# Editing a nanobody against a DUF86 protein

The target was a DUF86 domain-containing protein from Meiothermus.

Target sequence: MRHPTPPNPHLQKRVYLEQMQEAARRVLRYTAGMKLADFAADLRTQDAVRHNLHRLGTMAAAMHPSLREELPELDWRSILDLPDLVSHLHFGIQDEILWDLIRRTLPYWLVVLEEALEQSV

Starting nanobody, numbered sequentially along the chain: QVQLVESGGGLVQPGGSLRLSCAASGFTLRRYDMIWVRQAPGKGPEWIAYIILSYSFLRDDSTKGRFTISRDNAKNTLYLQMTSLKPEDTALYYCARINRSTGTIDYRGPGTQVTVSS

Backbone model:
């Protein structure tokens, strides 16, 4: 009788990266075509953005650190801080901080994630 | 006892550079959100740079690309690197610590003067 094979660690890595990619894509899709003023006035979209940024960070945290080290191009420290970042009070400028992240940082992380998933077996 | 002490200000010509330091004591800098504020003569305070956990943010478009906020956790010191300085950057610069529970400043330093003049 044959023993089951152990789970494939590359498959686990792929699952987490795919969930991170999906969360990032949702944030960019929800804010497409907006200006900062539109985002600042749209509490529903802000809530959806916070949820998906939180999810991005929690999926990264669930991945074993050695698997994160295989993709050093990604800013893991900043990603792992996302759940805390979106939960903090920021003097009424949290929309500006989230907007800067969406416009300047998240697209770069998405490119790195997409490239990693294209090269993954 | 919590203290913040800024240094590195001074008189500099337009186009010049300065690195401001904010030495923290009585608390571990990496565990708190920190900001740089500037106040020009006759104007209200302007909140210009934040470091929140691992994320840094320059608020004003005119300082993006010229200023960089950073932190050295081993030295318990916050920095503001300023380049391409302009006369409108003339101000008192101070660092401040944010109370994470209230979202307000709970401690600030006395500040360091930056004067940009030919």
């Amino acid at each position: 009788m044959r023993h089951p094979t152990p789970p494939n660690p590359h498959l686990q890595k792929r699952v987490y990266l795919e969930q991170m990619q999906e969360a990032a894509r949702r944030v960019l899709r929800y804010t497409a075509g907006m200006k900062l003023a539109d985002f600042a006035a749209d509490l529903r979209t802000q809530d959806a953005v916070r949820h998906n940024l939180h999810r991005l960070g929690t999926m990264a945290a669930a991945m074993h650190p050695s698997l994160r080290e295989e993709l050093p191009e990604l800013d893991w420290r900043s990603i792992l801080d996302l759940p805390d970042l979106v939960s903090h009070l920021h003097f009424g400028i949290q929309d500006e901080i989230l907007w800067d992240l969406i416009r300047r940082t998240l697209p770069y992380w998405l490119v790195v994630l997409e490239e990693a998933l294209e090269q993954s077996v | 006892q919590v203290q913040l002490v800024e240094s590195g200000g001074g008189l500099v010509q337009p186009g010049g550079s300065l690195r401001l330091s904010c030495a923290a004591s009585g608390f571990t800098l990496r565990r708190y959100d920190m900001i740089w504020v500037r106040q020009a003569p006759g104007k209200g305070p302007e909140w210009i740079a934040y470091i929140i956990l691992s994320y840094s943010f320059l608020r004003d478009d005119s300082t993006k690309g010229r200023f960089t906020i950073s932190r050295d956790n081993a030295k318990n010191t916050l920095y503001l690197q300023m380049t391409s300085l302009k006369p409108e950057d003339t101000a008192l610069y101070y660092c401040a610590r944010i109370n994470r529970s209230t979202g307000t400043i709970d401690y600030r330093g006395p500040g360091t003067q930056v004067t940009v003049s030919s």

Every structure and every change in binding was predicted by computation, and none was confirmed by measurement.

## Trial 1: Arg59 to Leu

The first edit fell in the binder's CDR2, where Arg59 formed a salt bridge with target Glu96. Compared with the starting design, leucine here was predicted to preserve affinity. It leaned against target Ile93 instead, so nonpolar contact may have offset the lost charge pair. The starting sequence remained the working design.

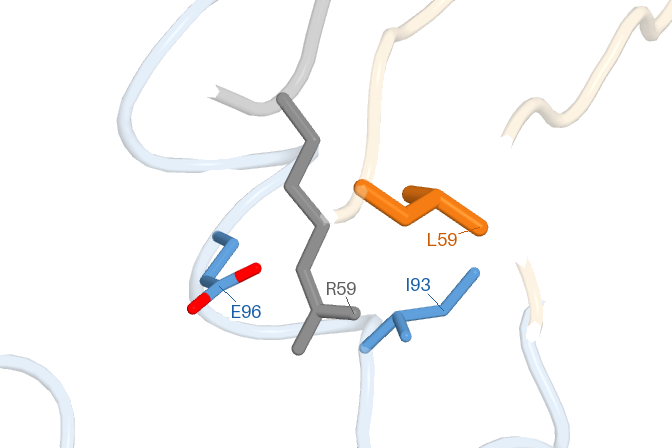
Arg59 to Leu near target Ile93 and Glu96, with the old side chain gray, the new one orange and target residues blue. These views use one predicted model apiece and draw its polar contacts as dashes; some don't hold up in repeat predictions, and the text doesn't count them.

## Trial 2: Tyr55 to Arg

Nearby in CDR2, Tyr55 touched target Ile97 and Leu101 and hydrogen-bonded to Asp100 and the Leu101 backbone. With arginine in place, the binder was expected to hold more loosely, so tyrosine stayed. The variant had no reliable pose, but a charge probably suited those hydrophobic neighbors poorly.

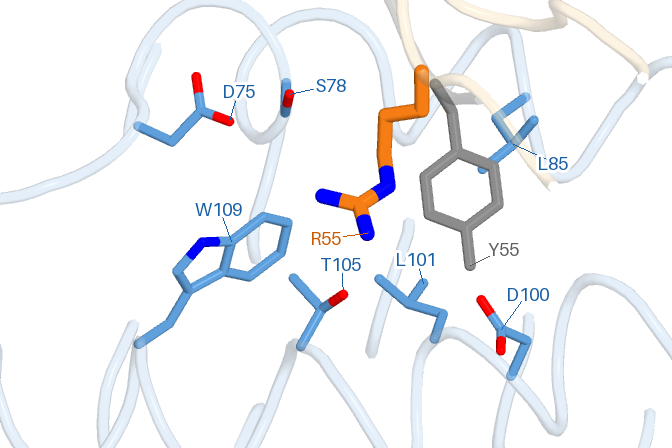
Tyr55 to Arg, overlaid on the earlier pose, near target Asp100 and Leu101.

## Trial 3: Ser54 to Gly

One position back, binder Ser54 rested against target Arg77 and hydrogen-bonded to Asp81 through both side chain and backbone. For glycine, the computed result was a loss of binding, and the edit was dropped. Its placement was uncertain, though removing the hydroxyl presumably cost a hydrogen bond.

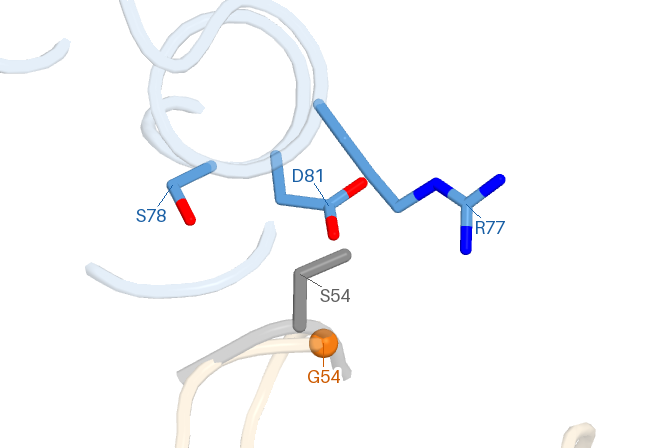
Ser54 to Gly, overlaid on the earlier pose, near target Arg77 and Asp81.

## Trial 4: Ile52 to Gln

Ile52, also in CDR2, lay against target Leu85 and His90. In silico, polar glutamine left affinity about the same. No dependable pose emerged to explain that tolerance, and isoleucine stayed.

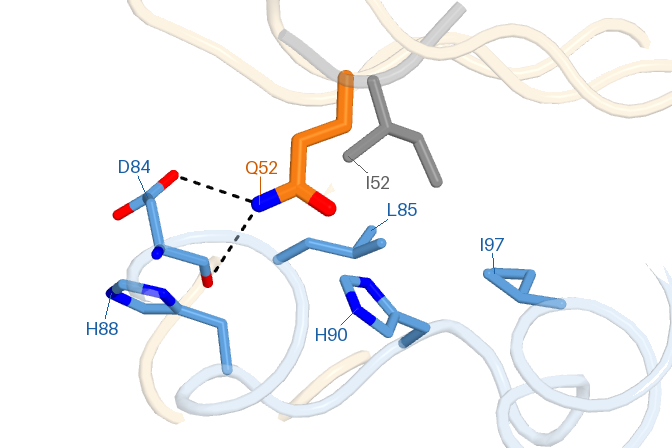
Ile52 to Gln near target Leu85 and His90.

## Trial 5: Asn99 to Asp

Over in CDR3, Asn99 had no consistent contact with the target. Aspartate, compared with the working design, was predicted to preserve affinity. It found no lasting partner either, which likely explained why the added charge mattered little. The edit was not kept.

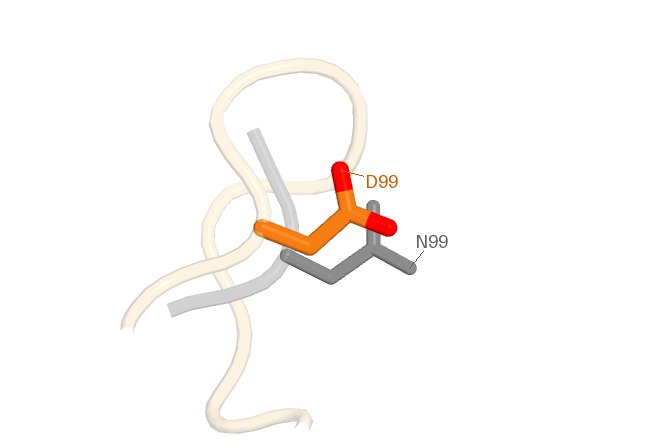
Asn99 to Asp, with no target residue close enough to draw.

## Trial 6: Phe57 to Leu

Back in CDR2, Phe57 sat against Glu96, Ile97 and Asp100 on a target helix. With leucine there, the binder was modelled to bind as before. Leucine reached the same residues, suggesting that a nonpolar side chain could serve without being aromatic. Phenylalanine stayed.

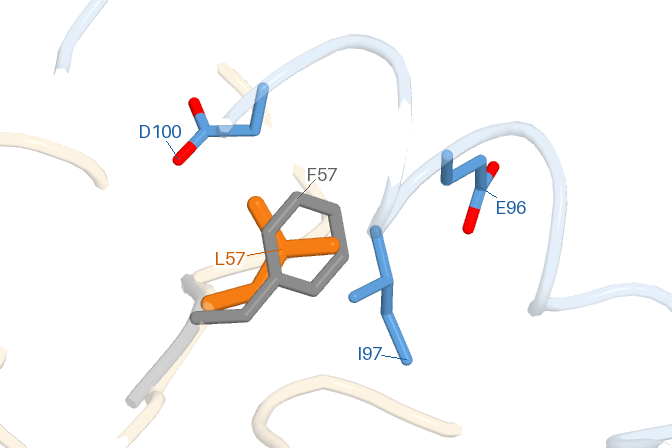
Phe57 to Leu beside target Glu96, Ile97 and Asp100.

## Trial 7: Gly103 to Met

Gly103 in CDR3 only grazed Leu89 and Phe91 in a target loop. For methionine, predicted binding came out level with the working design, which was retained. The new side chain met target Leu89 and His90, but simply adding contact there apparently earned little.

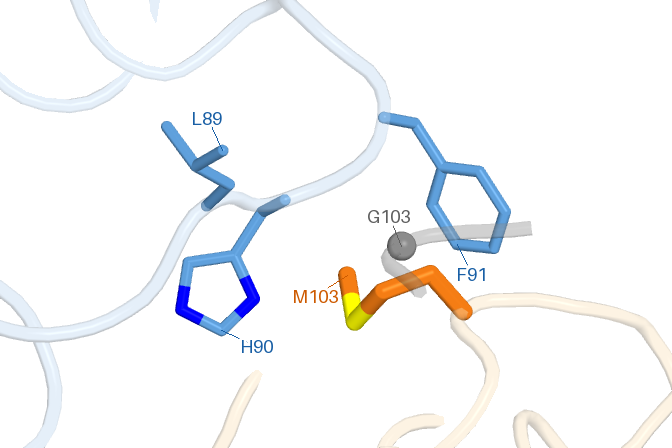
Gly103 to Met beside target Leu89, His90 and Phe91.

## Trial 8: Gly103 to Glu

The same glycine, at the edge of that target loop, next became glutamate. In silico, this raised affinity, and the edit entered the working design. Glu103 touched target Leu89 and hydrogen-bonded to the backbone of Leu89, His90 and Phe91. A carboxylate can accept hydrogen bonds from exposed backbone amides, which probably explained the gain.

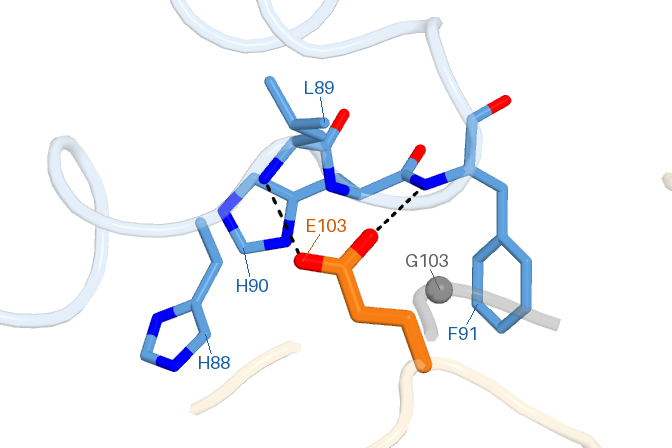
Gly103 to Glu beside target His88, Leu89, His90 and Phe91.

## Trial 9: Ser54 to Lys

Binder Ser54 now hydrogen-bonded to target Arg77 and Asp81 and touched Ser78. Lysine was predicted to reduce affinity sharply and was discarded. It could not be placed reliably, but a long, positive side chain may have been crowded here and repelled by target Arg77.

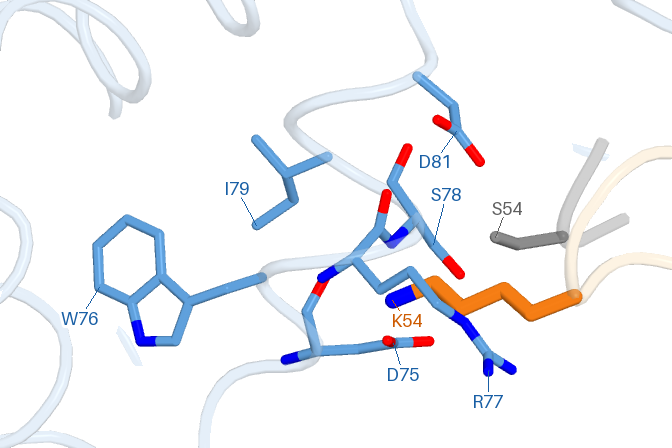
Ser54 to Lys, overlaid on the earlier pose, near target Arg77, Ser78 and Asp81.

## Trial 10: Glu103 to Asn

Binder Glu103 held the backbone of the target loop from Leu89 to Phe91. Once asparagine replaced it, the binder was expected to bind more loosely, so glutamate stayed. The new contacts were uncertain, though a shorter, neutral side chain plausibly engaged that backbone less well.

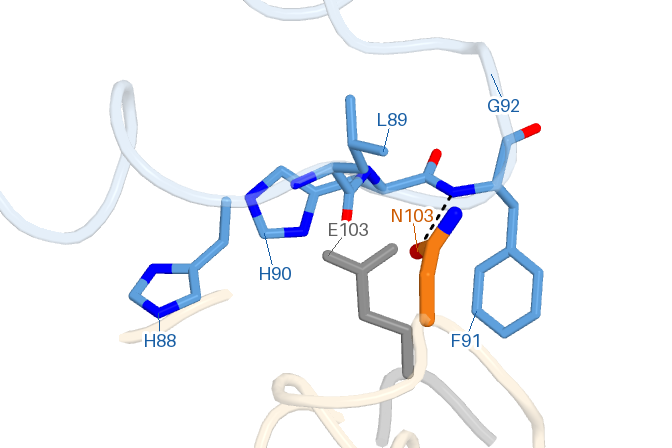
Glu103 to Asn near target Leu89, His90 and Phe91.

## Trial 11: Tyr55 to Asp

Binder Tyr55 lay against target Ile97, Asp100 and Leu101, its hydrogen bonds intact. For aspartate, the computed result was a large loss of binding, and the edit was rejected. No trustworthy pose emerged. Charge again seemed unwelcome among hydrophobic residues, and target Asp100 may have added repulsion.

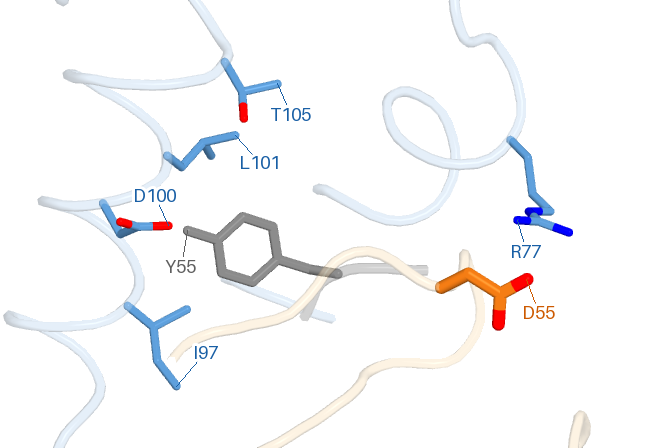
Tyr55 to Asp, overlaid on the earlier pose, near target Ile97, Asp100 and Leu101.

## Trial 12: Ser54 to Ala

This edit removed just the hydroxyl of binder Ser54, a hydrogen-bond partner of target Arg77 and Asp81. In silico, alanine lowered affinity, and serine stayed. The pose was unresolved, but alanine's similar size suggested that the hydroxyl itself mattered.

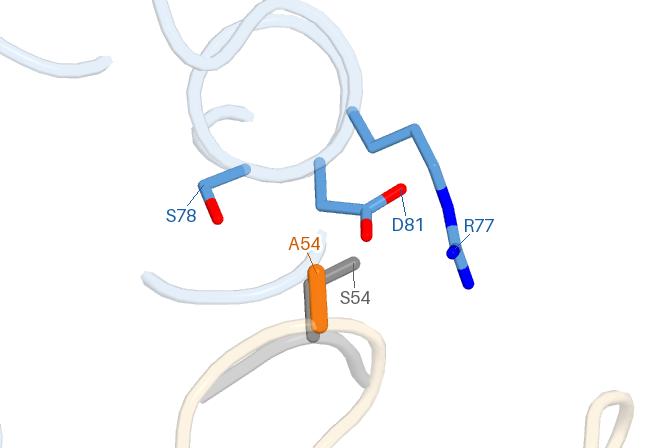
Ser54 to Ala near target Arg77, Ser78 and Asp81.

## Trial 13: Tyr50 to Phe

This edit also removed a hydroxyl, from CDR2's Tyr50, which rested on target Ile93. Phenylalanine was predicted to enhance affinity and was carried forward. It still touched Ile93, so the contacts did not explain the gain. Perhaps a less polar ring was easier to bury.

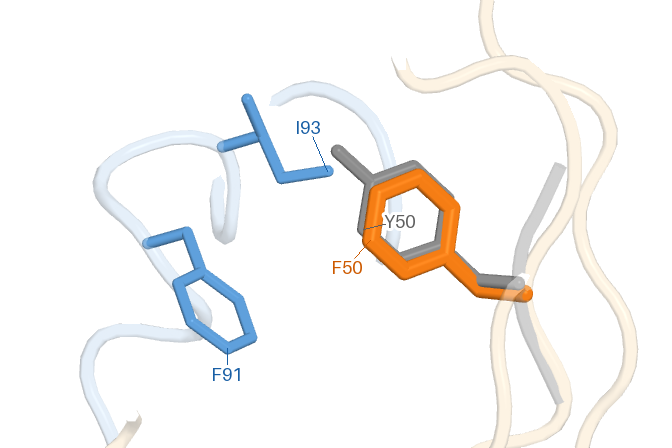
Tyr50 to Phe beside target Phe91 and Ile93.

## Trial 14: Ile98 to Val

In CDR3, Ile98 pressed against target Phe91. With valine, one carbon smaller, the binder was modelled to bind as before. Valine still reached that ring, apparently making the extra carbon dispensable, and the working design kept isoleucine.

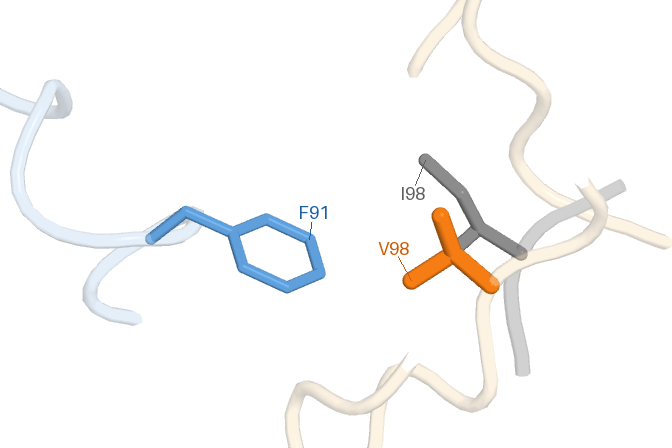
Ile98 to Val beside target Phe91.

## Trial 15: Ser54 to Asp

Binder Ser54 sat against target Arg77 and Ser78, still hydrogen-bonded to Asp81. For aspartate, predicted binding fell far below that of the working design, so serine stayed. Its contacts could not be established, but repulsion from target Asp81 was a likely cause.

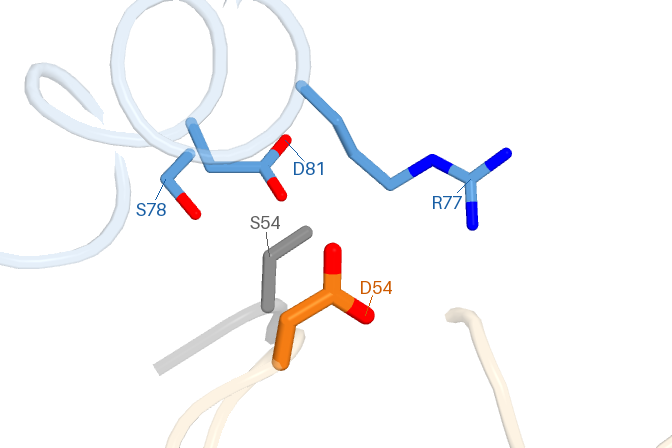
Ser54 to Asp near target Arg77, Ser78 and Asp81.

## Trial 16: Phe57 to Asn

Binder Phe57 still covered target Glu96, Ile97 and Asp100. In silico, asparagine lowered affinity steeply, and it was set aside. There was no firm pose to inspect, but since leucine had been tolerated, the loss probably reflected missing nonpolar bulk.

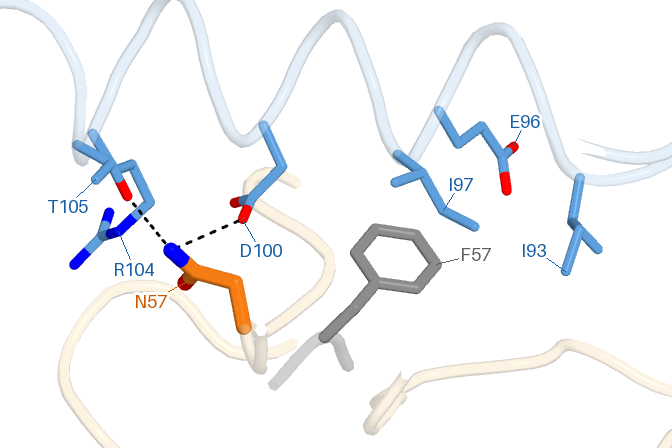
Phe57 to Asn near target Glu96, Ile97 and Asp100.

## Trial 17: Tyr55 to Met

Binder Tyr55 still touched target Ile97 and hydrogen-bonded to Asp100 and the Leu101 backbone. Methionine was predicted to enhance affinity greatly, and it joined the working design.

Met55 gave up those bonds and settled against target Ser78 and Leu85. Elsewhere, the binder's framework Trp47 gained contact with target Ile93 and Glu96, including a hydrogen bond to the latter. Binder Leu53, Ser54 and Phe57 lost contact with target Leu85, Ser78 and Glu96, respectively. A flexible, nonpolar side chain may have fitted better than either a rigid ring or a charge, letting the wider interface readjust.

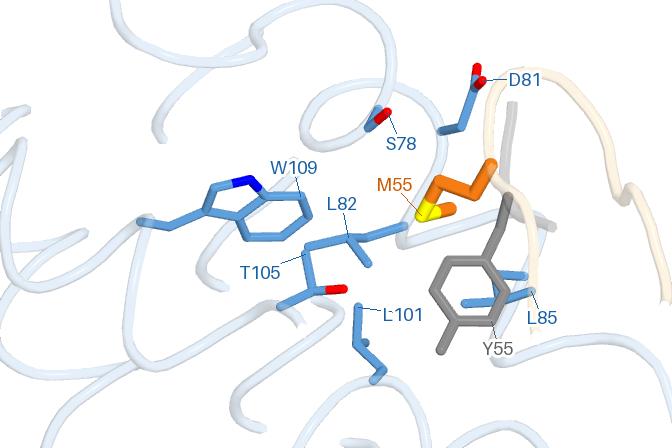
Tyr55 to Met near target Ser78, Leu85 and Leu101.

## Trial 18: Ile98 to Val

Binder Ile98, still against target Phe91, was again changed to valine. This time the binder was expected to hold more tightly, and the edit was kept. Val98 touched the same ring, so its contacts offered no explanation. Only Tyr55 to Met separated this trial from the earlier attempt, and it may have shifted the fit toward a smaller residue.

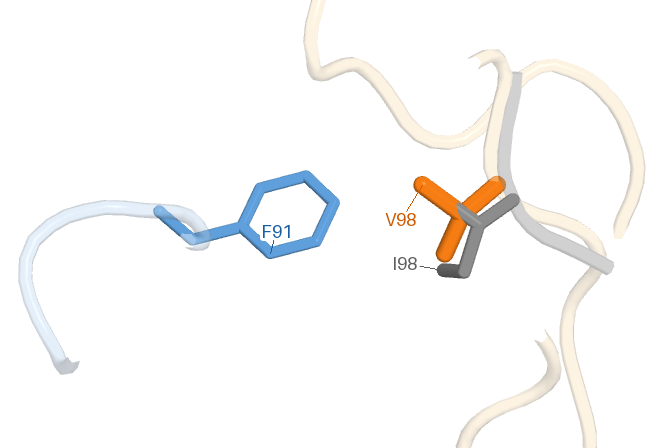
Ile98 to Val next to target Phe91.

## What the predictions favored

The best design carried Tyr50 to Phe, Tyr55 to Met, Ile98 to Val and Gly103 to Glu, and was predicted to bind far better than the start, with a confidently modelled interface.

Final sequence: QVQLVESGGGLVQPGGSLRLSCAASGFTLRRYDMIWVRQAPGKGPEWIAFIILSMSFLRDDSTKGRFTISRDNAKNTLYLQMTSLKPEDTALYYCARVNRSTETIDYRGPGTQVTVSS

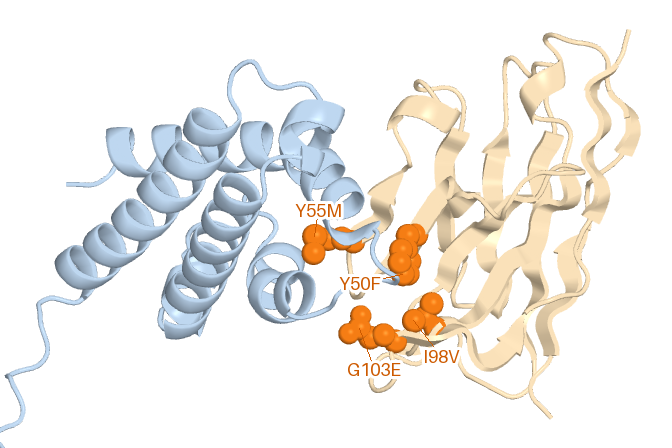
The final complex, with the target pale blue, the binder pale orange and the changed side chains as orange spheres.

So what did this target want? Along its helices, the predictions favored a largely hydrophobic CDR2: phenylalanine at binder position 50, flexible methionine at 55, and phenylalanine or leucine at 57, supported by framework Trp47. Beside them, position 54 called for a small hydrogen-bond donor facing target Asp81, and serine beat every replacement tried.

At the target's loop, they favored CDR3 glutamate at 103 to engage the backbone and, once binder Met55 was present, valine at 98 against target Phe91. Binder positions 52, 59 and 99 each tolerated the one substitution tried.

The choices to avoid, by these predictions, were charge at binder position 54 or 55, loss of the hydroxyl at 54, and short, polar asparagine at 57 or 103.